Researcher: The binder covers a mostly helical surface of FAD assembly factor SdhE, from a Gammaproteobacteria bacterium, where hydrophobic side chains mix with charged ones.

The target is: MQISKIKWRCRKGLRELDILLTYFVETEYDNLSYKEKDLFLELIDFDSQELFNILLGKEICDQKFLNLIKVIKKVYKLKLNE

The starting 64-residue minibinder is: NEEEIEKVMFRLLKMFGDPEESLEDIMFIAMILFNDDDGGLLKKKYKYYKRLAKRVIKKYKKQQ

A model of the two together, with the target as the first chain:
């Protein structure tokens, strides 16, 4: 229930975001600490365009998100390099 | 490095299946995935990734 609800929230309407976030939730979210889970839920509540610009490096975000963002990117990159 | 980026782009294109409408998607996803290590010049990165994405699309179309 909680995972499926989180996955629904990850569907931001931009394909670039949807595939990265959905894969992360399916594979890594349960492994996060409670604090990391709270940060992730805060991150996906950003406006879609703002989050896209942050991930591209076009816009700066709060430092608290930087490590989580790095992990989200790394997880998907590893999937595609298999 | 360039080979790795193109491999990722090709796999994304196979997932999406529409080379005529996927250029920006594969370009921007690759930019997101590989841009961790330079502070840069987003304009130069845009041109570089667009060139790679076009090359990958051309390769994909030849295999169809």
């Amino acid at each position: 229930m909680q995972i499926s609800k989180i996955k629904w929230r990850c569907r931001k309407g931009l394909r670039e975001l949807d595939i990265l976030l959905t894969y992360f939730v399916e594979t890594e979210y349960d492994n996060l600490s409670y604090k990391e889970k709270d940060l992730f839920l805060e991150l996906i509540d950003f406006d879609s365009q703002e989050l896209f610009n942050i991930l591209l490096g076009k816009e700066i975000c709060d430092q608290k998100f930087l490590n989580l963002i790095k992990v989200i990117k790394k997880v998907y990159k590893l999937k595609l390099n298999e | 490095n360039e080979e790795e980026i193109e491999k990722v782009m090709f796999r994304l294109l196979k997932m999406f299946g529409d080379p005529e409408e996927s250029l920006e998607d594969i370009m921007f996803i690759a930019m997101i995935l590989f841009n961790d290590d330079d502070g840069g010049l987003l304009k130069k990165k845009y041109k570089y990734y667009k060139r790679l994405a076009k090359r990958v699309i051309k390769k994909y179309k030849k295999q169809q």

Modeller: All structures and binding changes here are computed predictions, not measurements.

Researcher: Binder K7 grazes target N81, while binder R11 rests on target L80 and hydrogen-bonds to the L80 and E82 backbones. What's the effect of K7L with R11Y on binding?

Modeller: Strongly negative, by prediction. No reliable bound arrangement emerges. Losing arginine's backbone bonds may contribute, but the two mutations aren't separated.

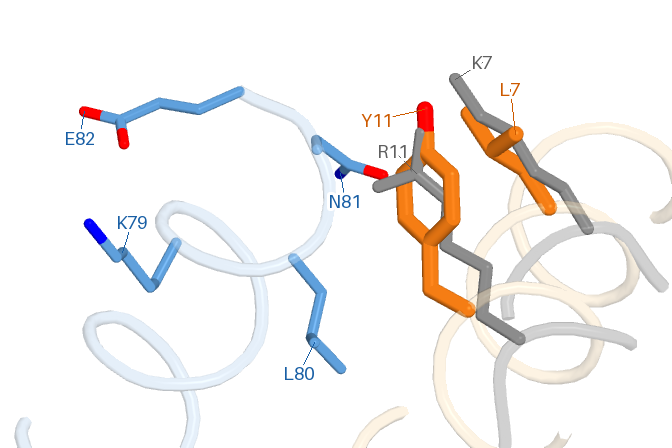
R11Y and K7L near target K79, L80, N81 and E82, with old side chains gray, new ones orange and target residues blue. Only one of the repeated predictions is pictured each time, with dashes for its possible hydrogen bonds; the description keeps to bonds found in a majority of the models.

Researcher: Binder D25 salt-bridges target R15 but lies near the like-charged E16; binder F28 touches target E16, F52 and L56. How would binding shift with D25T and F28H?

Modeller: It is predicted to strengthen, making this the best design so far. T25 touches target R15 and E16, while H28 hydrogen-bonds to E16 and still meets F52. Plausibly, that glutamate benefits from losing a repelling neighbour and gaining a polar partner.

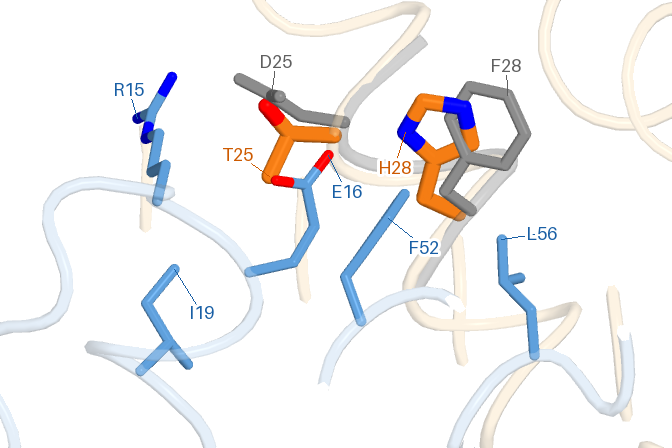
F28H and D25T with target R15, E16, I19, F52 and L56.

Researcher: Binder E21 and S22 skim target R15, and binder L42 touches target K58. Would E21R, S22N and L42Y mature affinity?

Modeller: No, predicted affinity stays about flat, so they aren't kept. N22 hydrogen-bonds to target R15 and Y42 adds target L56, but R21 finds no steady partner and binder F16 leaves R15, perhaps offsetting the gains.

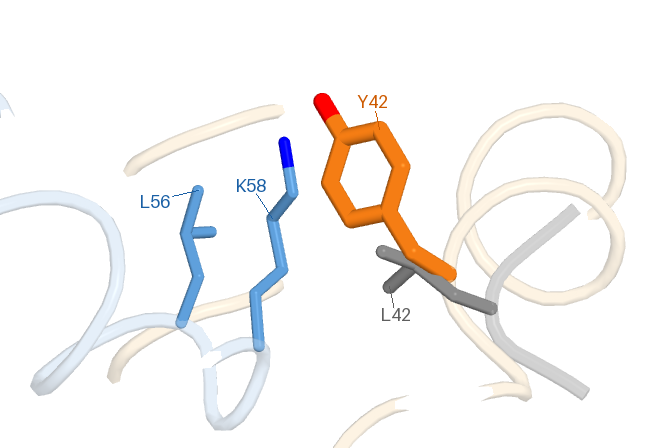
L42Y with target L56 and K58.

Researcher: Binder R11 holds target L80 and E82, and binder M15 leans on target K79. Which direction does binding move with R11K and M15E?

Modeller: Essentially nowhere, as modelled. K11 keeps the backbone bonds, and E15 salt-bridges target K79. The bridge may only repay the cost of taking both charges from water.

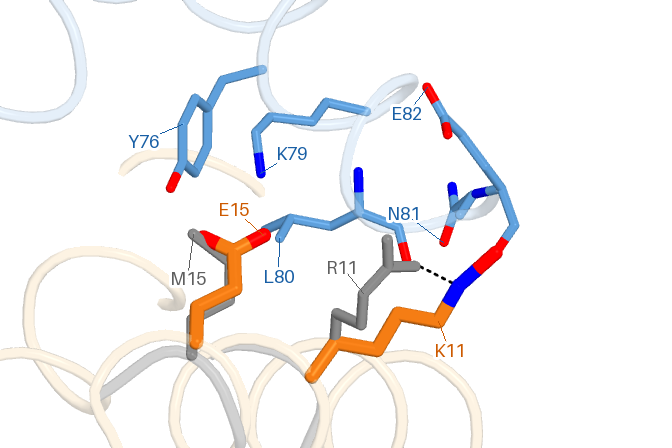
R11K and M15E with target Y76, K79, L80, N81 and E82.

Researcher: Binder F16 touches target R15 and I19, F34 touches target K77, and N35 hydrogen-bonds to target L56's backbone. What's the effect of F16H, F34E and N35I?

Modeller: Negative, by prediction. H16 hydrogen-bonds to target R15 and Y76, but E34 has no steady contact and I35 merely rests against target L56. Lost packing, including binder L33 against target Y76, may outweigh the new bonds.

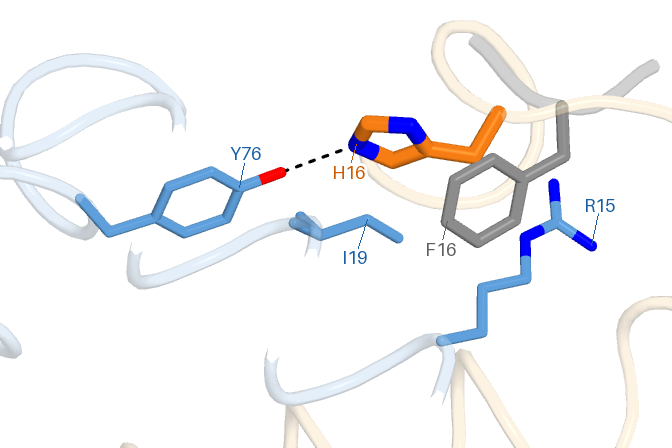
F16H with target R15, I19 and Y76.

Researcher: Binder M15 touches target K79, and S22 grazes target R15. How would binding shift with M15E and S22N?

Modeller: It is expected to hardly shift. The salt bridge to target K79 and hydrogen bond to R15 both form, again suggesting that extra polar contacts here add little.

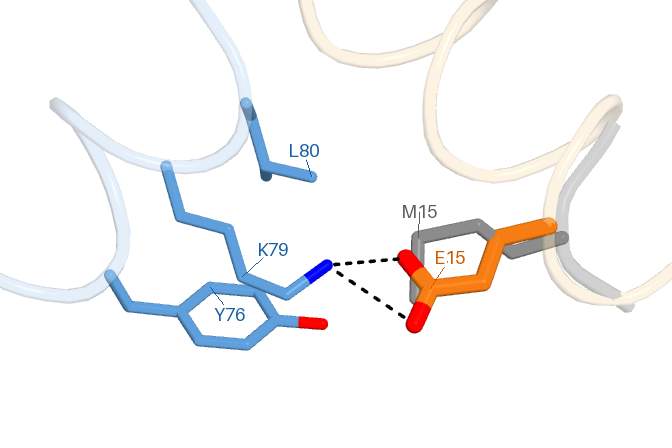
M15E with target Y76, K79 and L80.

Researcher: Binder R11 bonds to target L80 and E82, and T25 lies against target R15 and E16. Would R11K with T25Y mature affinity?

Modeller: No, computed affinity stays about level. Both new residues keep those partners, though binder I29 loses target I19 and binder I32 loses target L20. Position 25 apparently accommodates a ring without profiting from it.

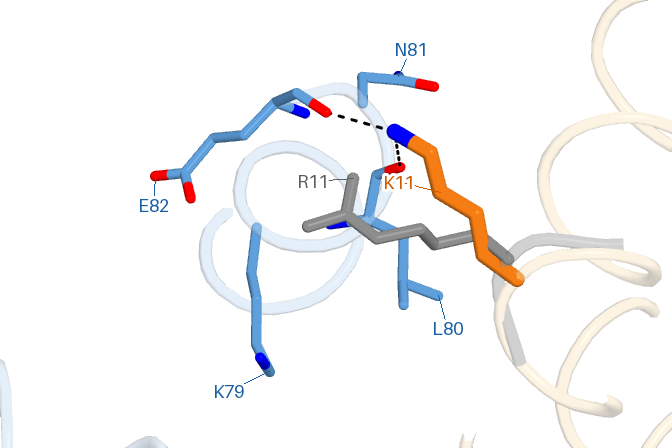
R11K with target K79, L80, N81 and E82.

Researcher: Binder R11 holds target L80 and E82, H28 meets target E16 and F52, and I29 meets target E16 and I19. Which way does binding move with R11Y, H28L and I29H?

Modeller: Sharply downward in the prediction, with no dependable placement. Leucine cannot make histidine's side-chain hydrogen bond, and H29 puts polarity beside target I19. Either could matter, as could R11Y, shared with the earlier steep drop.

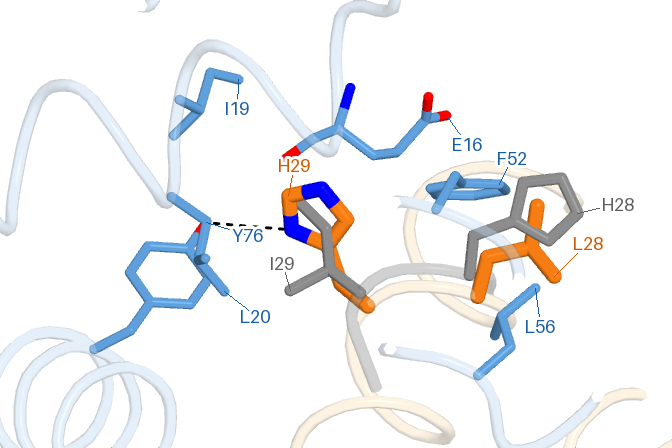
I29H and H28L with target E16, I19, L20, F52, L56 and Y76.

Researcher: Binder M15 touches target K79, and N35 bonds to target L56's backbone. What's the effect of M15E with N35D?

Modeller: Neutral, as predicted. E15 bridges to target K79, while D35, lacking asparagine's donor group, loses steady contact. That backbone bond seems dispensable.

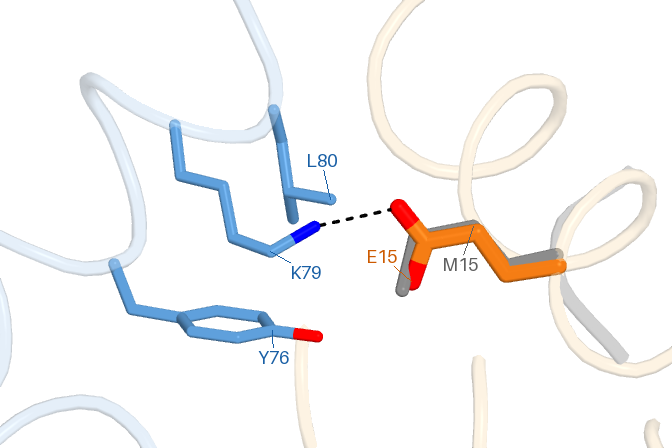
M15E with target Y76, K79 and L80.

Researcher: Binder R11 contacts target L80 and E82, M15 target K79, and F16 target R15 and I19. How would binding shift with R11K, M15E and F16L?

Modeller: It is predicted to strengthen, and all three join the best design so far. K11 retains target L80 and E82, E15 bridges to target K79, and L16 touches target R15. Binder E21 gains a backbone hydrogen bond with R15, and I29 reaches target Y76. Since R11K with M15E is neutral, F16L appears decisive in this combination, perhaps because a smaller side chain lets its neighbours settle.

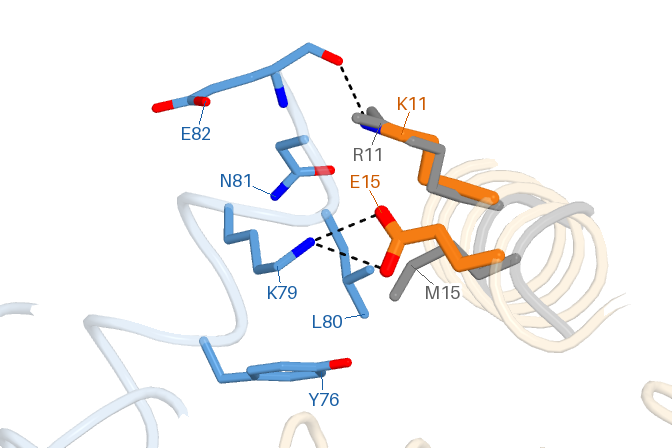
R11K and M15E with target Y76, K79, L80, N81 and E82.

Researcher: Binder E15 now pairs with target K79, and T25 touches target R15. Would E15Y with T25K mature affinity?

Modeller: No, it badly erodes predicted affinity. Y15 trades the bridge for target I19, and binder I29 loses target I19 and Y76. K25 meets target R15 and E16, so repulsion from the arginine may compound the disturbed packing.

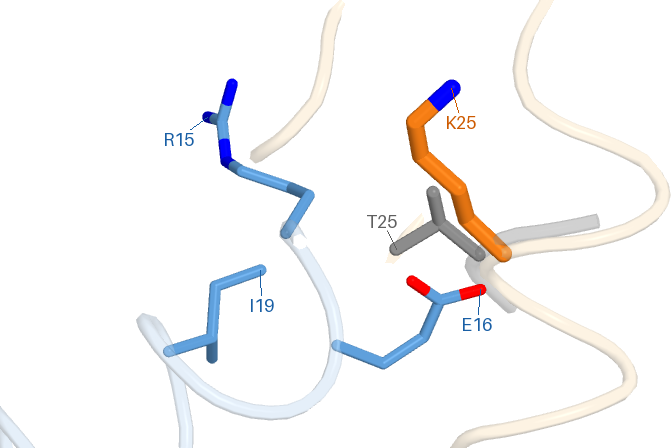
T25K with target R15, E16 and I19.

Researcher: Binder E15 bridges to target K79, E24 skims target E16, and I29 contacts target E16, I19 and Y76. Which direction does binding move with E15R, E24G and I29A?

Modeller: Far downward, as computed, with no trustworthy complex. Arginine could repel target K79, glycine could loosen the binder's second helix, and alanine removes hydrophobic bulk.

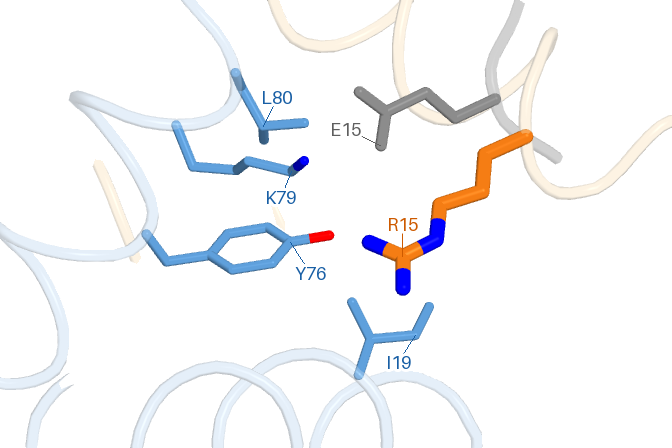
E15R with target I19, Y76, K79 and L80.

Researcher: Binder E4 grazes target K77 and N81, K11 holds target L80 and E82, and N35 bonds to target L56. What's the effect of E4D, K11E and N35L?

Modeller: Neutral in the prediction. D4 has no steady partner, E11 keeps only its packing against target L80, and L35 just brushes target L56. The hydrogen bonds from positions 11 and 35 therefore look optional, so their loss alone is unlikely to explain the R11Y variants.

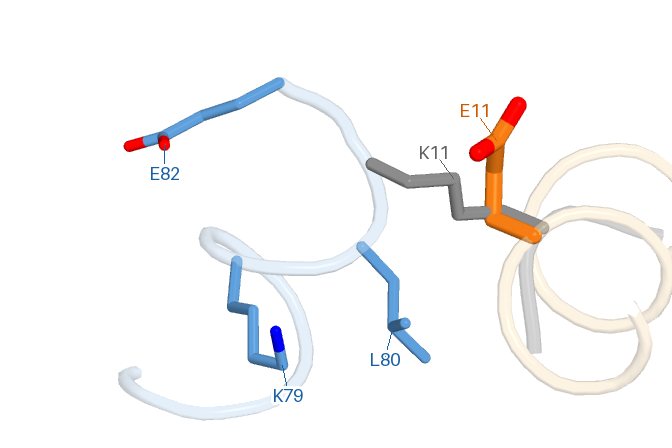
K11E with target K79, L80 and E82.

Researcher: Binder K11 contacts target L80 and E82, E21 bonds to target R15, and L33 sits against target K73, Y76 and K77. How would binding shift with K11P, E21H and L33F?

Modeller: It is expected to weaken greatly, and the binder has no reliable placement. Proline may break the first helix, or phenylalanine may crowd the leucine's site.

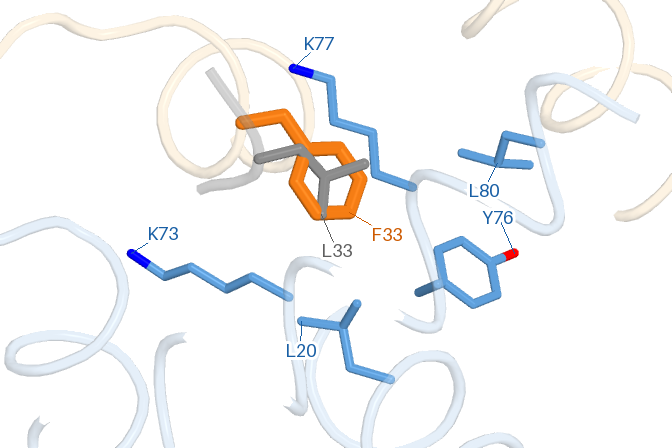
L33F with target L20, K73, Y76, K77 and L80.

Researcher: Binder I32 nestles among target L20, F52, L55, L56 and K73, with L33 against target K73, Y76 and K77. Would I32L with L33R mature affinity?

Modeller: No, modelled affinity falls steeply, leaving no convincing complex. Altered branching may spoil a close fit, and arginine brings positive charge beside two target lysines.

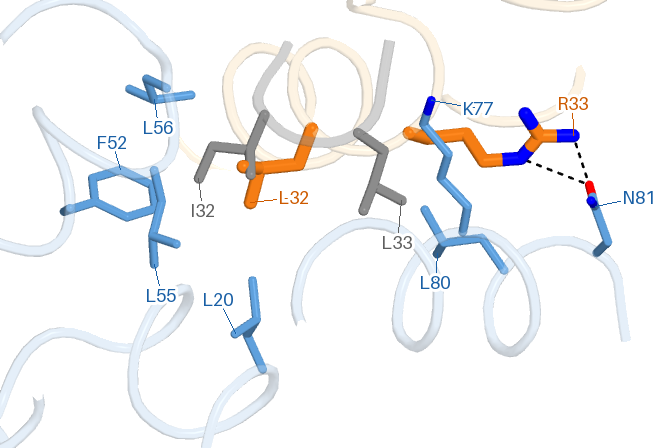
I32L and L33R with target L20, F52, L55, L56, K77, L80 and N81.

Researcher: Binder L16 touches target R15, while H28 hydrogen-bonds to target E16 and touches F52. Which way does binding move with L16F and H28F?

Modeller: Downward, by prediction. F16 meets target I19 instead, F28 keeps the packing without the hydrogen bond, and binder I29 loses target Y76. This fits both earlier gains without apportioning the loss.

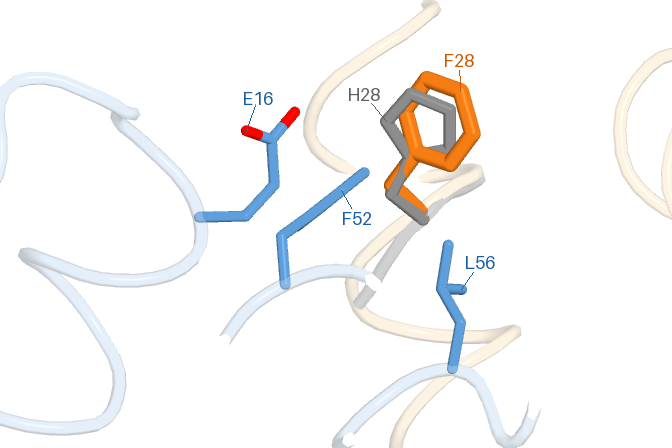
H28F with target E16, F52 and L56.

Researcher: Binder E24 brushes target E16, and T25 rests on target R15. What's the effect of E24L with T25V?

Modeller: Neutral, as modelled. L24 remains peripheral and V25 touches target R15 and E16, though binder L16 and E21 lose R15. Threonine's hydroxyl seems unnecessary.

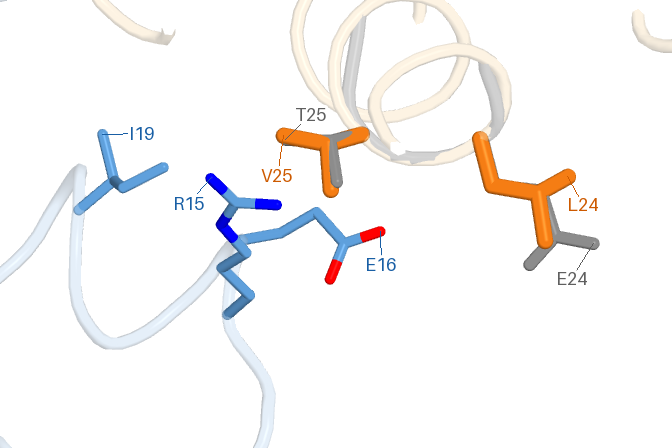
T25V and E24L with target R15, E16 and I19.

Researcher: Which design is best overall?

Modeller: The one carrying R11K, M15E, F16L, D25T and F28H, predicted to bind far better than the start, with a confidently modelled interface.

Its sequence is: NEEEIEKVMFKLLKELGDPEESLETIMHIAMILFNDDDGGLLKKKYKYYKRLAKRVIKKYKKQQ

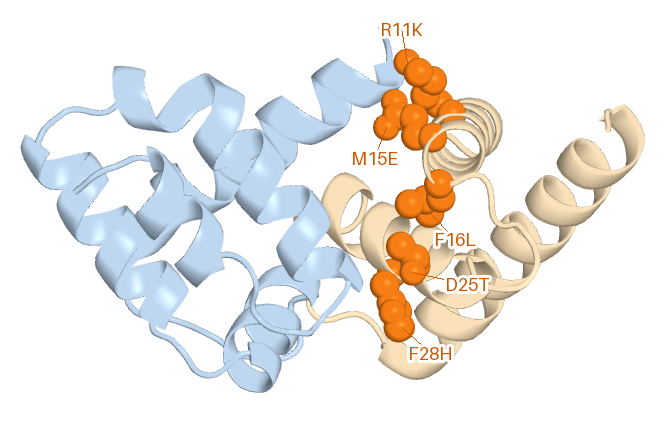
The final complex, with the target pale blue, the binder pale orange and side chains that differ from the start as orange spheres.

Researcher: What does this target want from a binder?

Modeller: The predictions favor a hydrophobic core on the binder's second helix: I29 against target I19 and Y76, I32 among target L20, F52, L55 and L56, and L33 along target K73, Y76 and K77. Beside target R15 and E16, they favor an uncharged residue at 25 and a hydrogen-bonding histidine at 28. On the first helix, they favor leucine at 16, with V8, K11 and L12 covering target L80; glutamate at 15 suits target K79 but seems to add little itself. Binder positions 4 and 35 appear forgiving.

They disfavor variants that disturb the core, put tyrosine or proline at 11, or bring positive charge to 15 or 25, though each warning comes from mutations made in combination.